Student: What are the sequences?

Tutor: The target is a DUF6984 domain-containing protein from Gammaproteobacteria: MHLLFILEFKHMKDLRSPSQTENAILNILASHEFPGNIEIKNQLNNCKVRTIDKDGSIEIKINADKKRANVKERIPVEAKLETDTYPIYFLLHVIDGYAVELEVYKADSSGYDHINKIENLSKLHVFA

The starting design is an 81-residue minibinder: MKIVIDDDGNEYVRVKIRFITEDNEYGTLTADVPLSQIIDMLRDGKPIEVGGYKFEDLYVRLVSPEVLIIRSFAPAKKIKQ

Structure prediction before any mutation:
Amino acid sequence: MHLLFILEFKHMKDLRSPSQTENAILNILASHEFPGNIEIKNQLNNCKVRTIDKDGSIEIKINADKKRANVKERIPVEAKLETDTYPIYFLLHVIDGYAVELEVYKADSSGYDHINKIENLSKLHVFA
Amino acid sequence: MKIVIDDDGNEYVRVKIRFITEDNEYGTLTADVPLSQIIDMLRDGKPIEVGGYKFEDLYVRLVSPEVLIIRSFAPAKKIKQ
Repeated sequence: MHLLFILEFKHMKDLRSPSQTENAILNILASHEFPGNIEIKNQLNNCKVRTIDKDGSIEIKINADKKRANVKERIPVEAKLETDTYPIYFLLHVIDGYAVELEVYKADSSGYDHINKIENLSKLHVFA
Repeated sequence: MKIVIDDDGNEYVRVKIRFITEDNEYGTLTADVPLSQIIDMLRDGKPIEVGGYKFEDLYVRLVSPEVLIIRSFAPAKKIKQ
């Protein structure tokens, strides 16, 4: 009987502008009411990102001249998208008042970039 | 949640830990972790030590039949060799 051990690191890619789908998701999340969301929305305008895992999670880099948001929760807002199998979750990470990551996961993740295949973002259920 | 049993009868939980290192590298570890560590993490907030790393501030993302998905909020610390 062999125990499983698989350690994977994502090679860092160059920063880029968010895709249309990524921008839409970030805007939906930041438009939801939570303390500090207006400042977060402003930060996300013209931010830079890079993909960090096979599920489509992205690291977010905020322009240095953007104001710190008064956000106390590490995950102030998240969204759920129901699918035929397991739901997909989107979690916005905020550290020291700056957006730093959009974490994306599905329980049965097969290691493909499914964020760009979402057909209808109006089905996102957002909650804080 | 999958329980894996070795030849000596020791029980493990199959986990997938999503984490960032202190050097800001994003990583994923899929491993069979001793059941006692998982119980201690859930009950007492204890760290998980596996794969040469220490994972702290752990949050269960999902319980599935095949794997327990966990995210660490603290940067993963390399265990000294």

Student: Where do they meet?

Tutor: The binder's third strand pairs, backbone to backbone, with target residues Leu4 to Lys10. Other binder strands face a mixed surface that includes the target's acidic Asp53, Asp55, Glu101 and Glu103, along with Tyr105 and Ala107. Every structure and outcome here is computed, not measured. Each mutant is built on the best design so far, called the reference.

Student: Is the binder's p.Leu62Ala mutant predicted to bind less or more avidly than the starting design?

Tutor: More avidly, so it becomes the reference. In strand 6, alanine rests against target Ala107 just as leucine does, while binder Lys16 gains a hydrogen bond to target Ser109. The smaller side chain may let the surfaces settle together more comfortably.

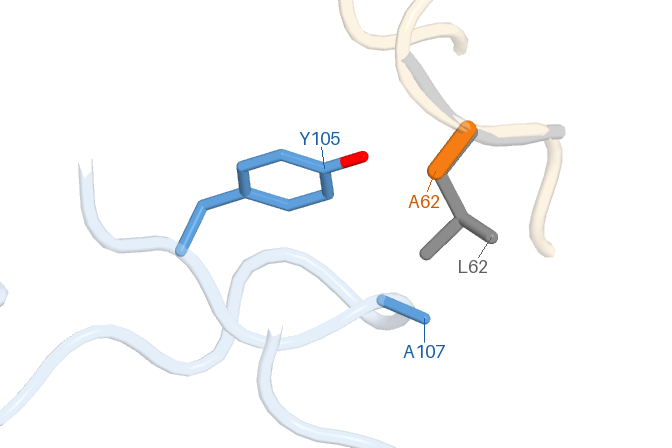
The p.Leu62Ala site with target Tyr105 and Ala107; close-ups show old side chains in gray, new ones in orange and target residues in blue. These views use one predicted model apiece and draw its polar contacts as dashes; some don't hold up in repeat predictions, and the text doesn't count them.

Student: What is the expected outcome of p.Arg71Tyr?

Tutor: Probably greatly diminished binding. Arg71, in strand 7, forms salt bridges with target Glu101 and Glu103, despite the like charge of target Arg74 nearby. Tyrosine contacts and hydrogen-bonds to Glu101, but apparently cannot make up for the missing charge.

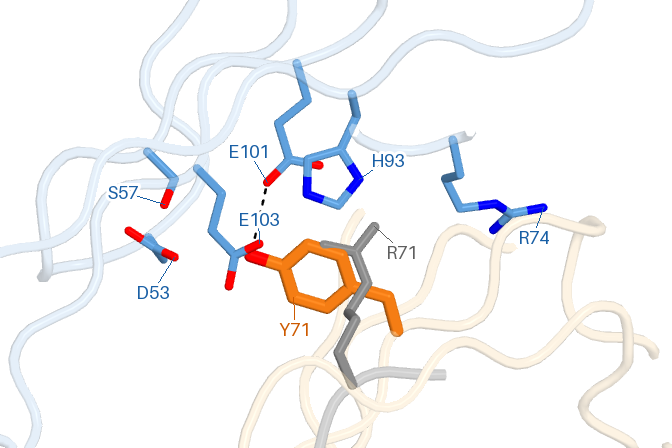
The p.Arg71Tyr site with target Arg74, His93, Glu101 and Glu103.

Student: Should p.Ile5Val bind worse than the reference?

Tutor: No, the prediction is about the same. Either side chain at this strand 1 position only grazes target Met1, so removing a methyl group changes little. Ile5 stays.

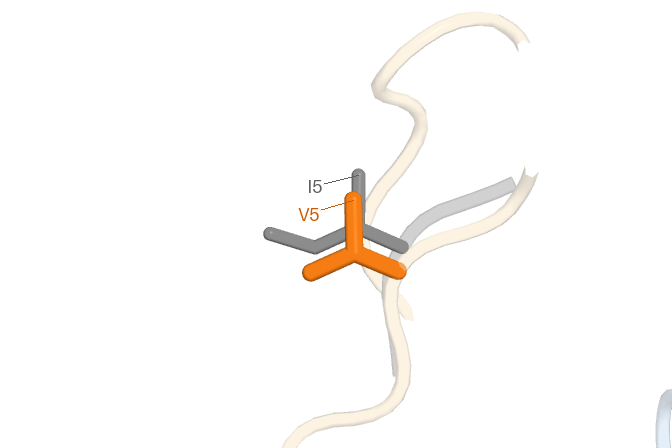
The p.Ile5Val site, with no target residue close enough to draw.

Student: How would p.Tyr53Ile change the interaction?

Tutor: It likely wouldn't. Binder Tyr53, in strand 5, lies against target Phe9, whereas isoleucine just brushes target Leu7. Binder Val50 picks up a contact with target Phe5, which may compensate. The tyrosine stays.

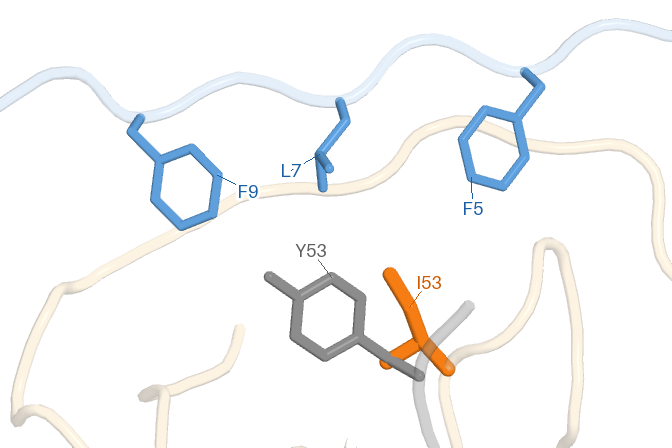
The p.Tyr53Ile site with target Phe5, Leu7 and Phe9.

Student: Is p.Phe19Leu favourable or unfavourable for binding?

Tutor: Strongly unfavourable, by prediction. Phe19, in strand 2, covers target Leu7 and Phe9, while leucine reaches only Phe9. The neighbouring binder Arg18 also loses its links to target Asp55 and Ser57, though it gains one to Glu101. The ring may help seat this whole stretch.

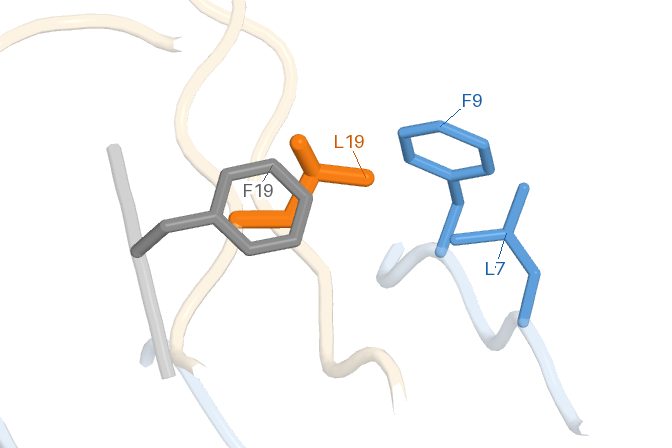
The p.Phe19Leu site with target Leu7 and Phe9.

Student: Would p.Asp6Val bind less or more avidly?

Tutor: About equally avidly in the model. Asp6, in strand 1, hardly meets target Met1, and valine leans on target Leu3 instead. That hydrophobic contact near the target's N-terminus brings no clear benefit, so Asp6 stays.

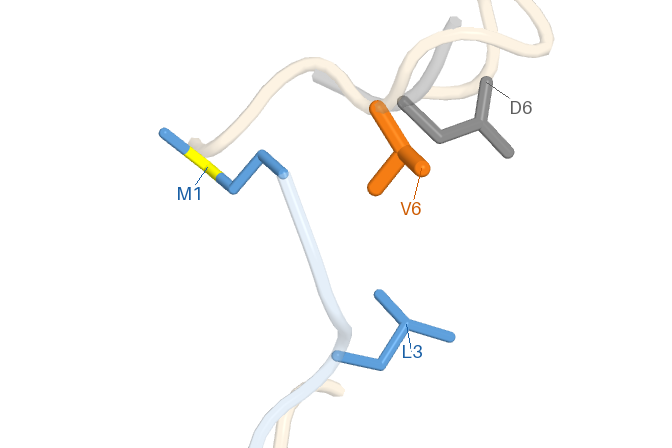
The p.Asp6Val site with target Met1 and Leu3.

Student: What should we expect from p.Phe73Arg?

Tutor: Probably much weaker binding. Phe73, in a binder loop, nestles against target Arg74, Ile75 and His93. Arginine keeps only a glancing contact with Arg74. Lost packing and repulsion between the positive charges are both plausible causes.

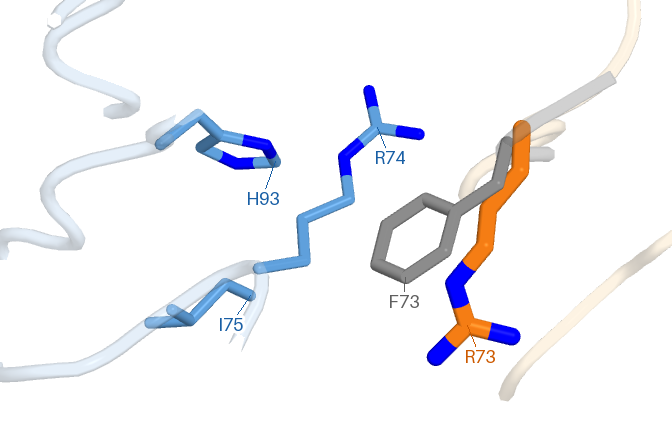
The p.Phe73Arg site with target Arg74, Ile75 and His93.

Student: Should p.Arg61Leu bind worse than the reference?

Tutor: No, it is predicted to bind better, and the new reference is p.Arg61Leu/p.Leu62Ala. Arg61, in strand 6, touches target Leu91 and Tyr105 and forms a salt bridge with Glu103. Leucine keeps only the packing and backbone hydrogen bond with Tyr105. Meanwhile, binder Arg18 settles against Glu103, and binder Pro65 against target Tyr86.

Student: Why might giving up a salt bridge help?

Tutor: Binder Arg18 and Arg71 already pair with Glu103, so another arginine may only crowd them. Leucine also offers a nonpolar surface to the target's tyrosine ring.

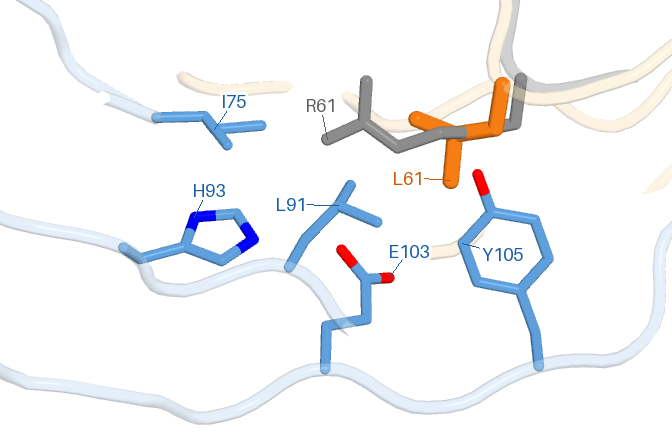
The p.Arg61Leu site with target Leu91, Glu103 and Tyr105.

Student: How would p.Phe73Leu affect the interaction?

Tutor: It would likely leave it unchanged. In the current reference, Phe73 lies against target Arg74 and Ile75, and its backbone hydrogen-bonds to Arg74. Leucine loses Ile75 but keeps the rest. Given the arginine result, this position seems to need hydrophobic character more than a ring. Phe73 stays.

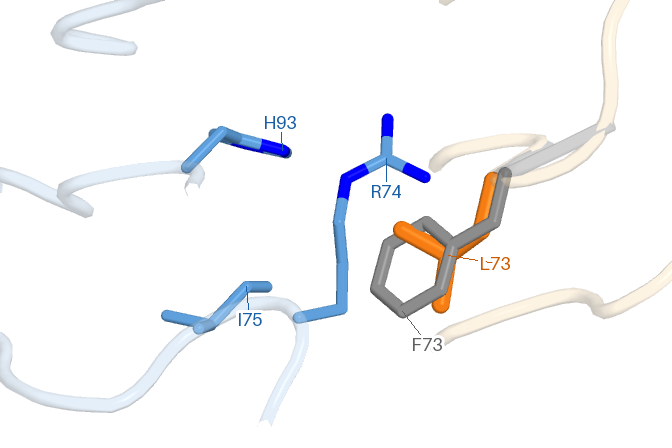
The p.Phe73Leu site with target Arg74, Ile75 and His93.

Student: Is p.Asp44Asn favourable or unfavourable?

Tutor: Neither; it looks neutral in the prediction. Position 44 is in the binder's first helix, where neither residue makes lasting contact with the target. Asp44 stays.

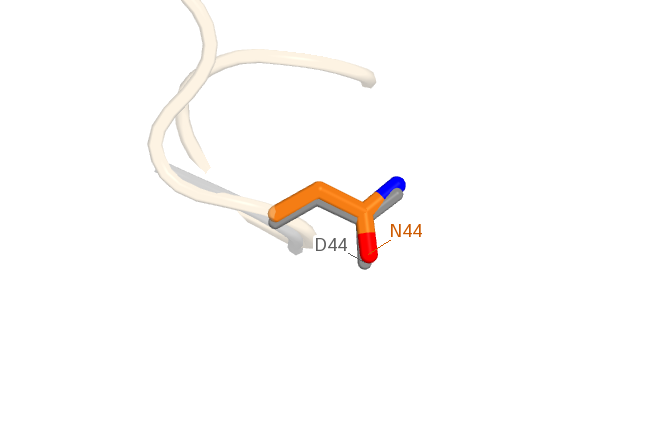
The p.Asp44Asn site, with no target residue within drawing range.

Student: Is p.Arg43Asn expected to bind less or more avidly?

Tutor: About equally avidly, so Arg43 stays. In the same helix, neither arginine nor asparagine engages the target consistently, which probably explains why this charge is dispensable.

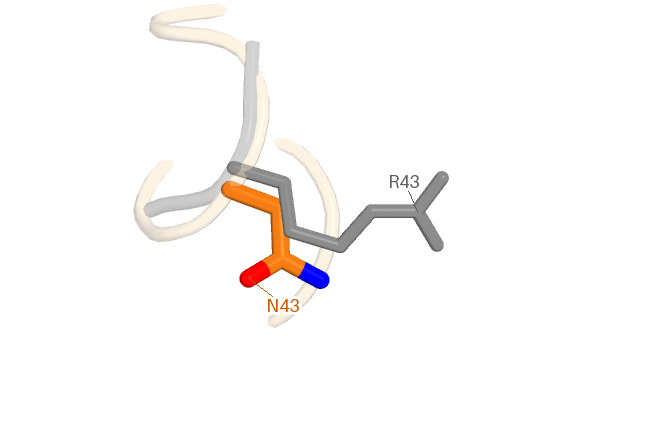
The p.Arg43Asn site, with no target residue near enough to show.

Student: What is the predicted outcome of p.Arg71Ser?

Tutor: A large drop in binding. By now, Arg71 packs against and hydrogen-bonds to target His93, besides bridging Glu101 and Glu103. Serine scarcely reaches Glu103. Since a large and a small polar replacement both fare badly, a long, positively charged side chain seems to be what matters.

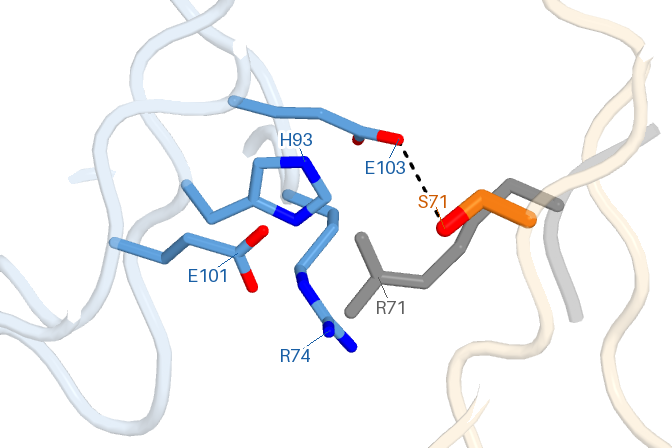
The p.Arg71Ser site with target Arg74, His93, Glu101 and Glu103.

Student: Should p.Arg18Ile bind worse than the reference?

Tutor: Yes, far worse in the prediction. From strand 2, Arg18 forms salt bridges with target Asp53, Asp55 and Glu103, and hydrogen bonds with Ser57 and the Val104 backbone. With isoleucine, the model cannot place the binder reliably, so the new contacts are unknown. A nonpolar side chain presumably leaves this acidic pocket unsatisfied.

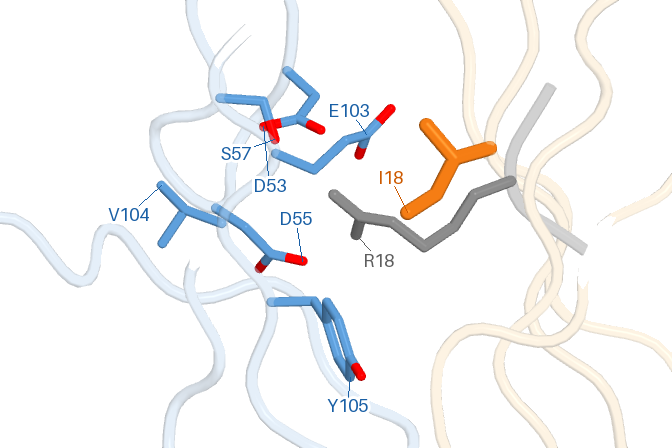
The p.Arg18Ile site with target Asp53, Asp55, Ser57, Glu103 and Val104.

Student: How would p.Tyr53Phe change the interaction?

Tutor: It probably wouldn't. Both rings rest on target Phe9, so the hydroxyl appears to contribute little. Together with the isoleucine result, this suggests a tolerant position. Tyr53 stays.

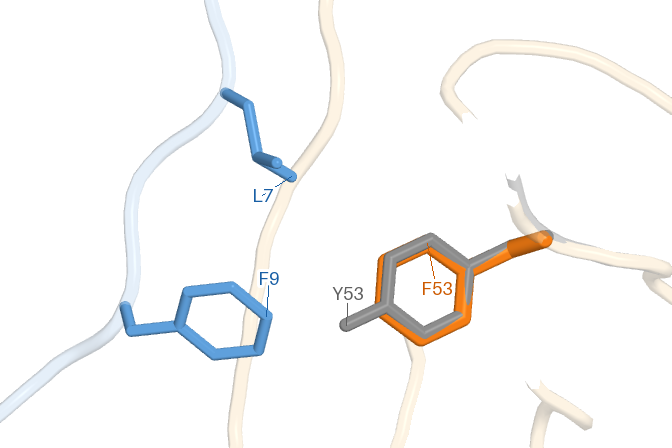
The p.Tyr53Phe site with target Leu7 and Phe9.

Student: On the current reference, is p.Phe19Leu favourable or unfavourable?

Tutor: Again it is predicted to be strongly unfavourable. This time leucine touches both target Leu7 and Phe9, as phenylalanine does, so a missing partner cannot explain it. In both backgrounds, however, binder Arg18 loses target Asp55 and binder Lys16 loses target Ser109. The ring may hold strand 2 in position, though that is an inference.

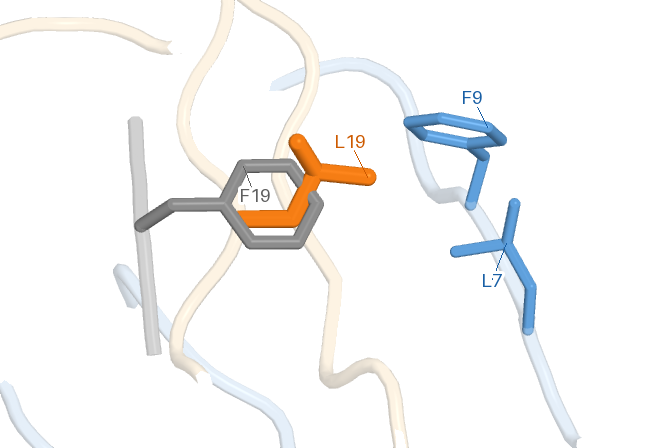
The p.Phe19Leu site with target Leu7 and Phe9, the old binder laid onto the new pose.

Student: Would p.Ile69Ala bind less or more avidly?

Tutor: Less avidly, the model suggests. Ile69, in strand 7, sits against target Ala107 and Ser109. Alanine touches target Tyr105 instead, and binder Val67 loses contact with target Asp108. Isoleucine's bulk probably helps support this target loop.

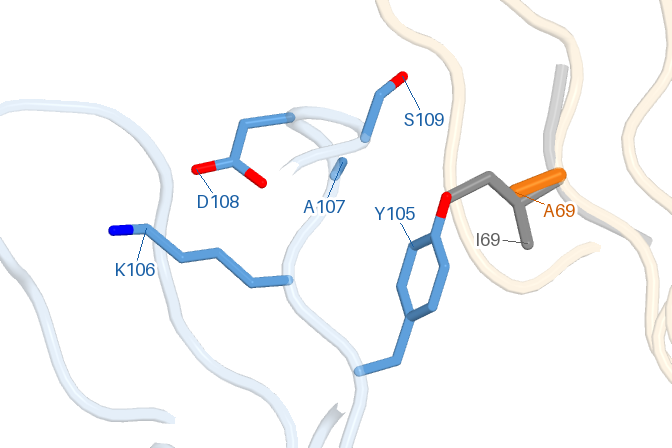
The p.Ile69Ala site with target Tyr105, Ala107, Asp108 and Ser109.

Student: What is the expected outcome of p.Tyr26Met?

Tutor: Probably sharply diminished binding. Tyr26, in strand 3, spreads across target Met12, Ile52 and Glu59. Methionine preserves the backbone hydrogen bond with target Lys10, but of those side-chain partners it keeps only Ile52. A slim, flexible chain seems a poor substitute for the broad ring.

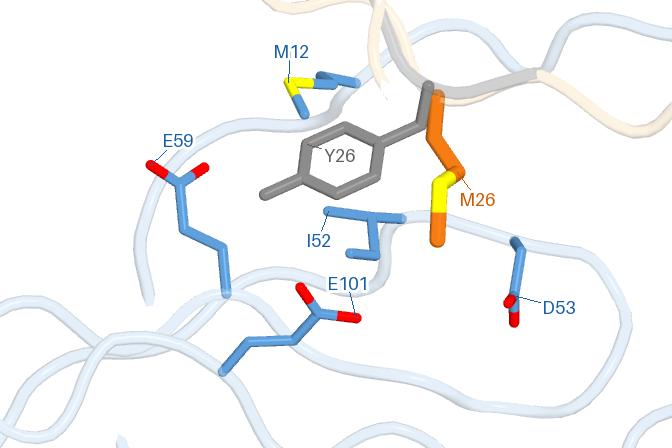
The p.Tyr26Met site with target Met12, Ile52 and Glu59.

Student: Which design comes out best overall?

Tutor: The p.Arg61Leu/p.Leu62Ala mutant, which has a confidently modelled interface and is predicted to bind far better than the start. Its sequence is: MKIVIDDDGNEYVRVKIRFITEDNEYGTLTADVPLSQIIDMLRDGKPIEVGGYKFEDLYVLAVSPEVLIIRSFAPAKKIKQ

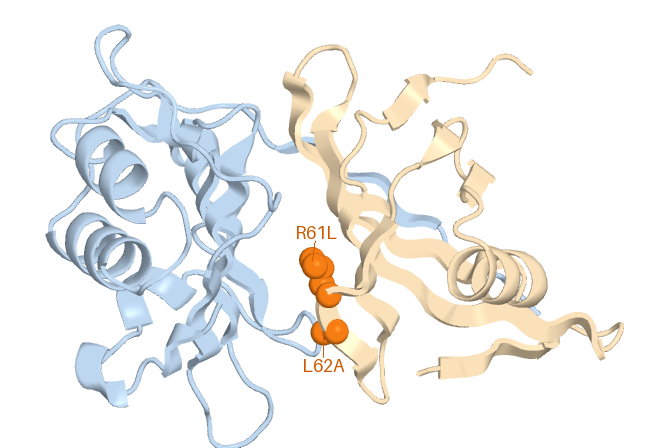
The final complex, with the target in pale blue, the binder in pale orange and the side chains of p.Arg61Leu/p.Leu62Ala as orange spheres.

Student: So what does this target want from a binder?

Tutor: The predictions favour arginines at binder positions 18 and 71, facing the target's acidic patch of Asp53, Asp55, Glu101 and Glu103. Along the paired strands, they favour aromatic rings: binder Phe19 over target Leu7 and Phe9, and binder Tyr26 over target Met12, Ile52 and Glu59.

Around target Tyr105 to Ser109, they prefer nonpolar binder residues sized to fit: leucine at 61, a small alanine at 62 and a bulkier isoleucine at 69. Binder position 73 does well with phenylalanine or leucine, while positions 5, 6, 43, 44 and 53 tolerate the changes tried.

They argue against removing the charge at 18 or 71, replacing the rings at 19 and 26 with slimmer chains, or shrinking 69. They also disfavour arginine at 73, beside target Arg74, and at 61, where target Glu103 already has partners.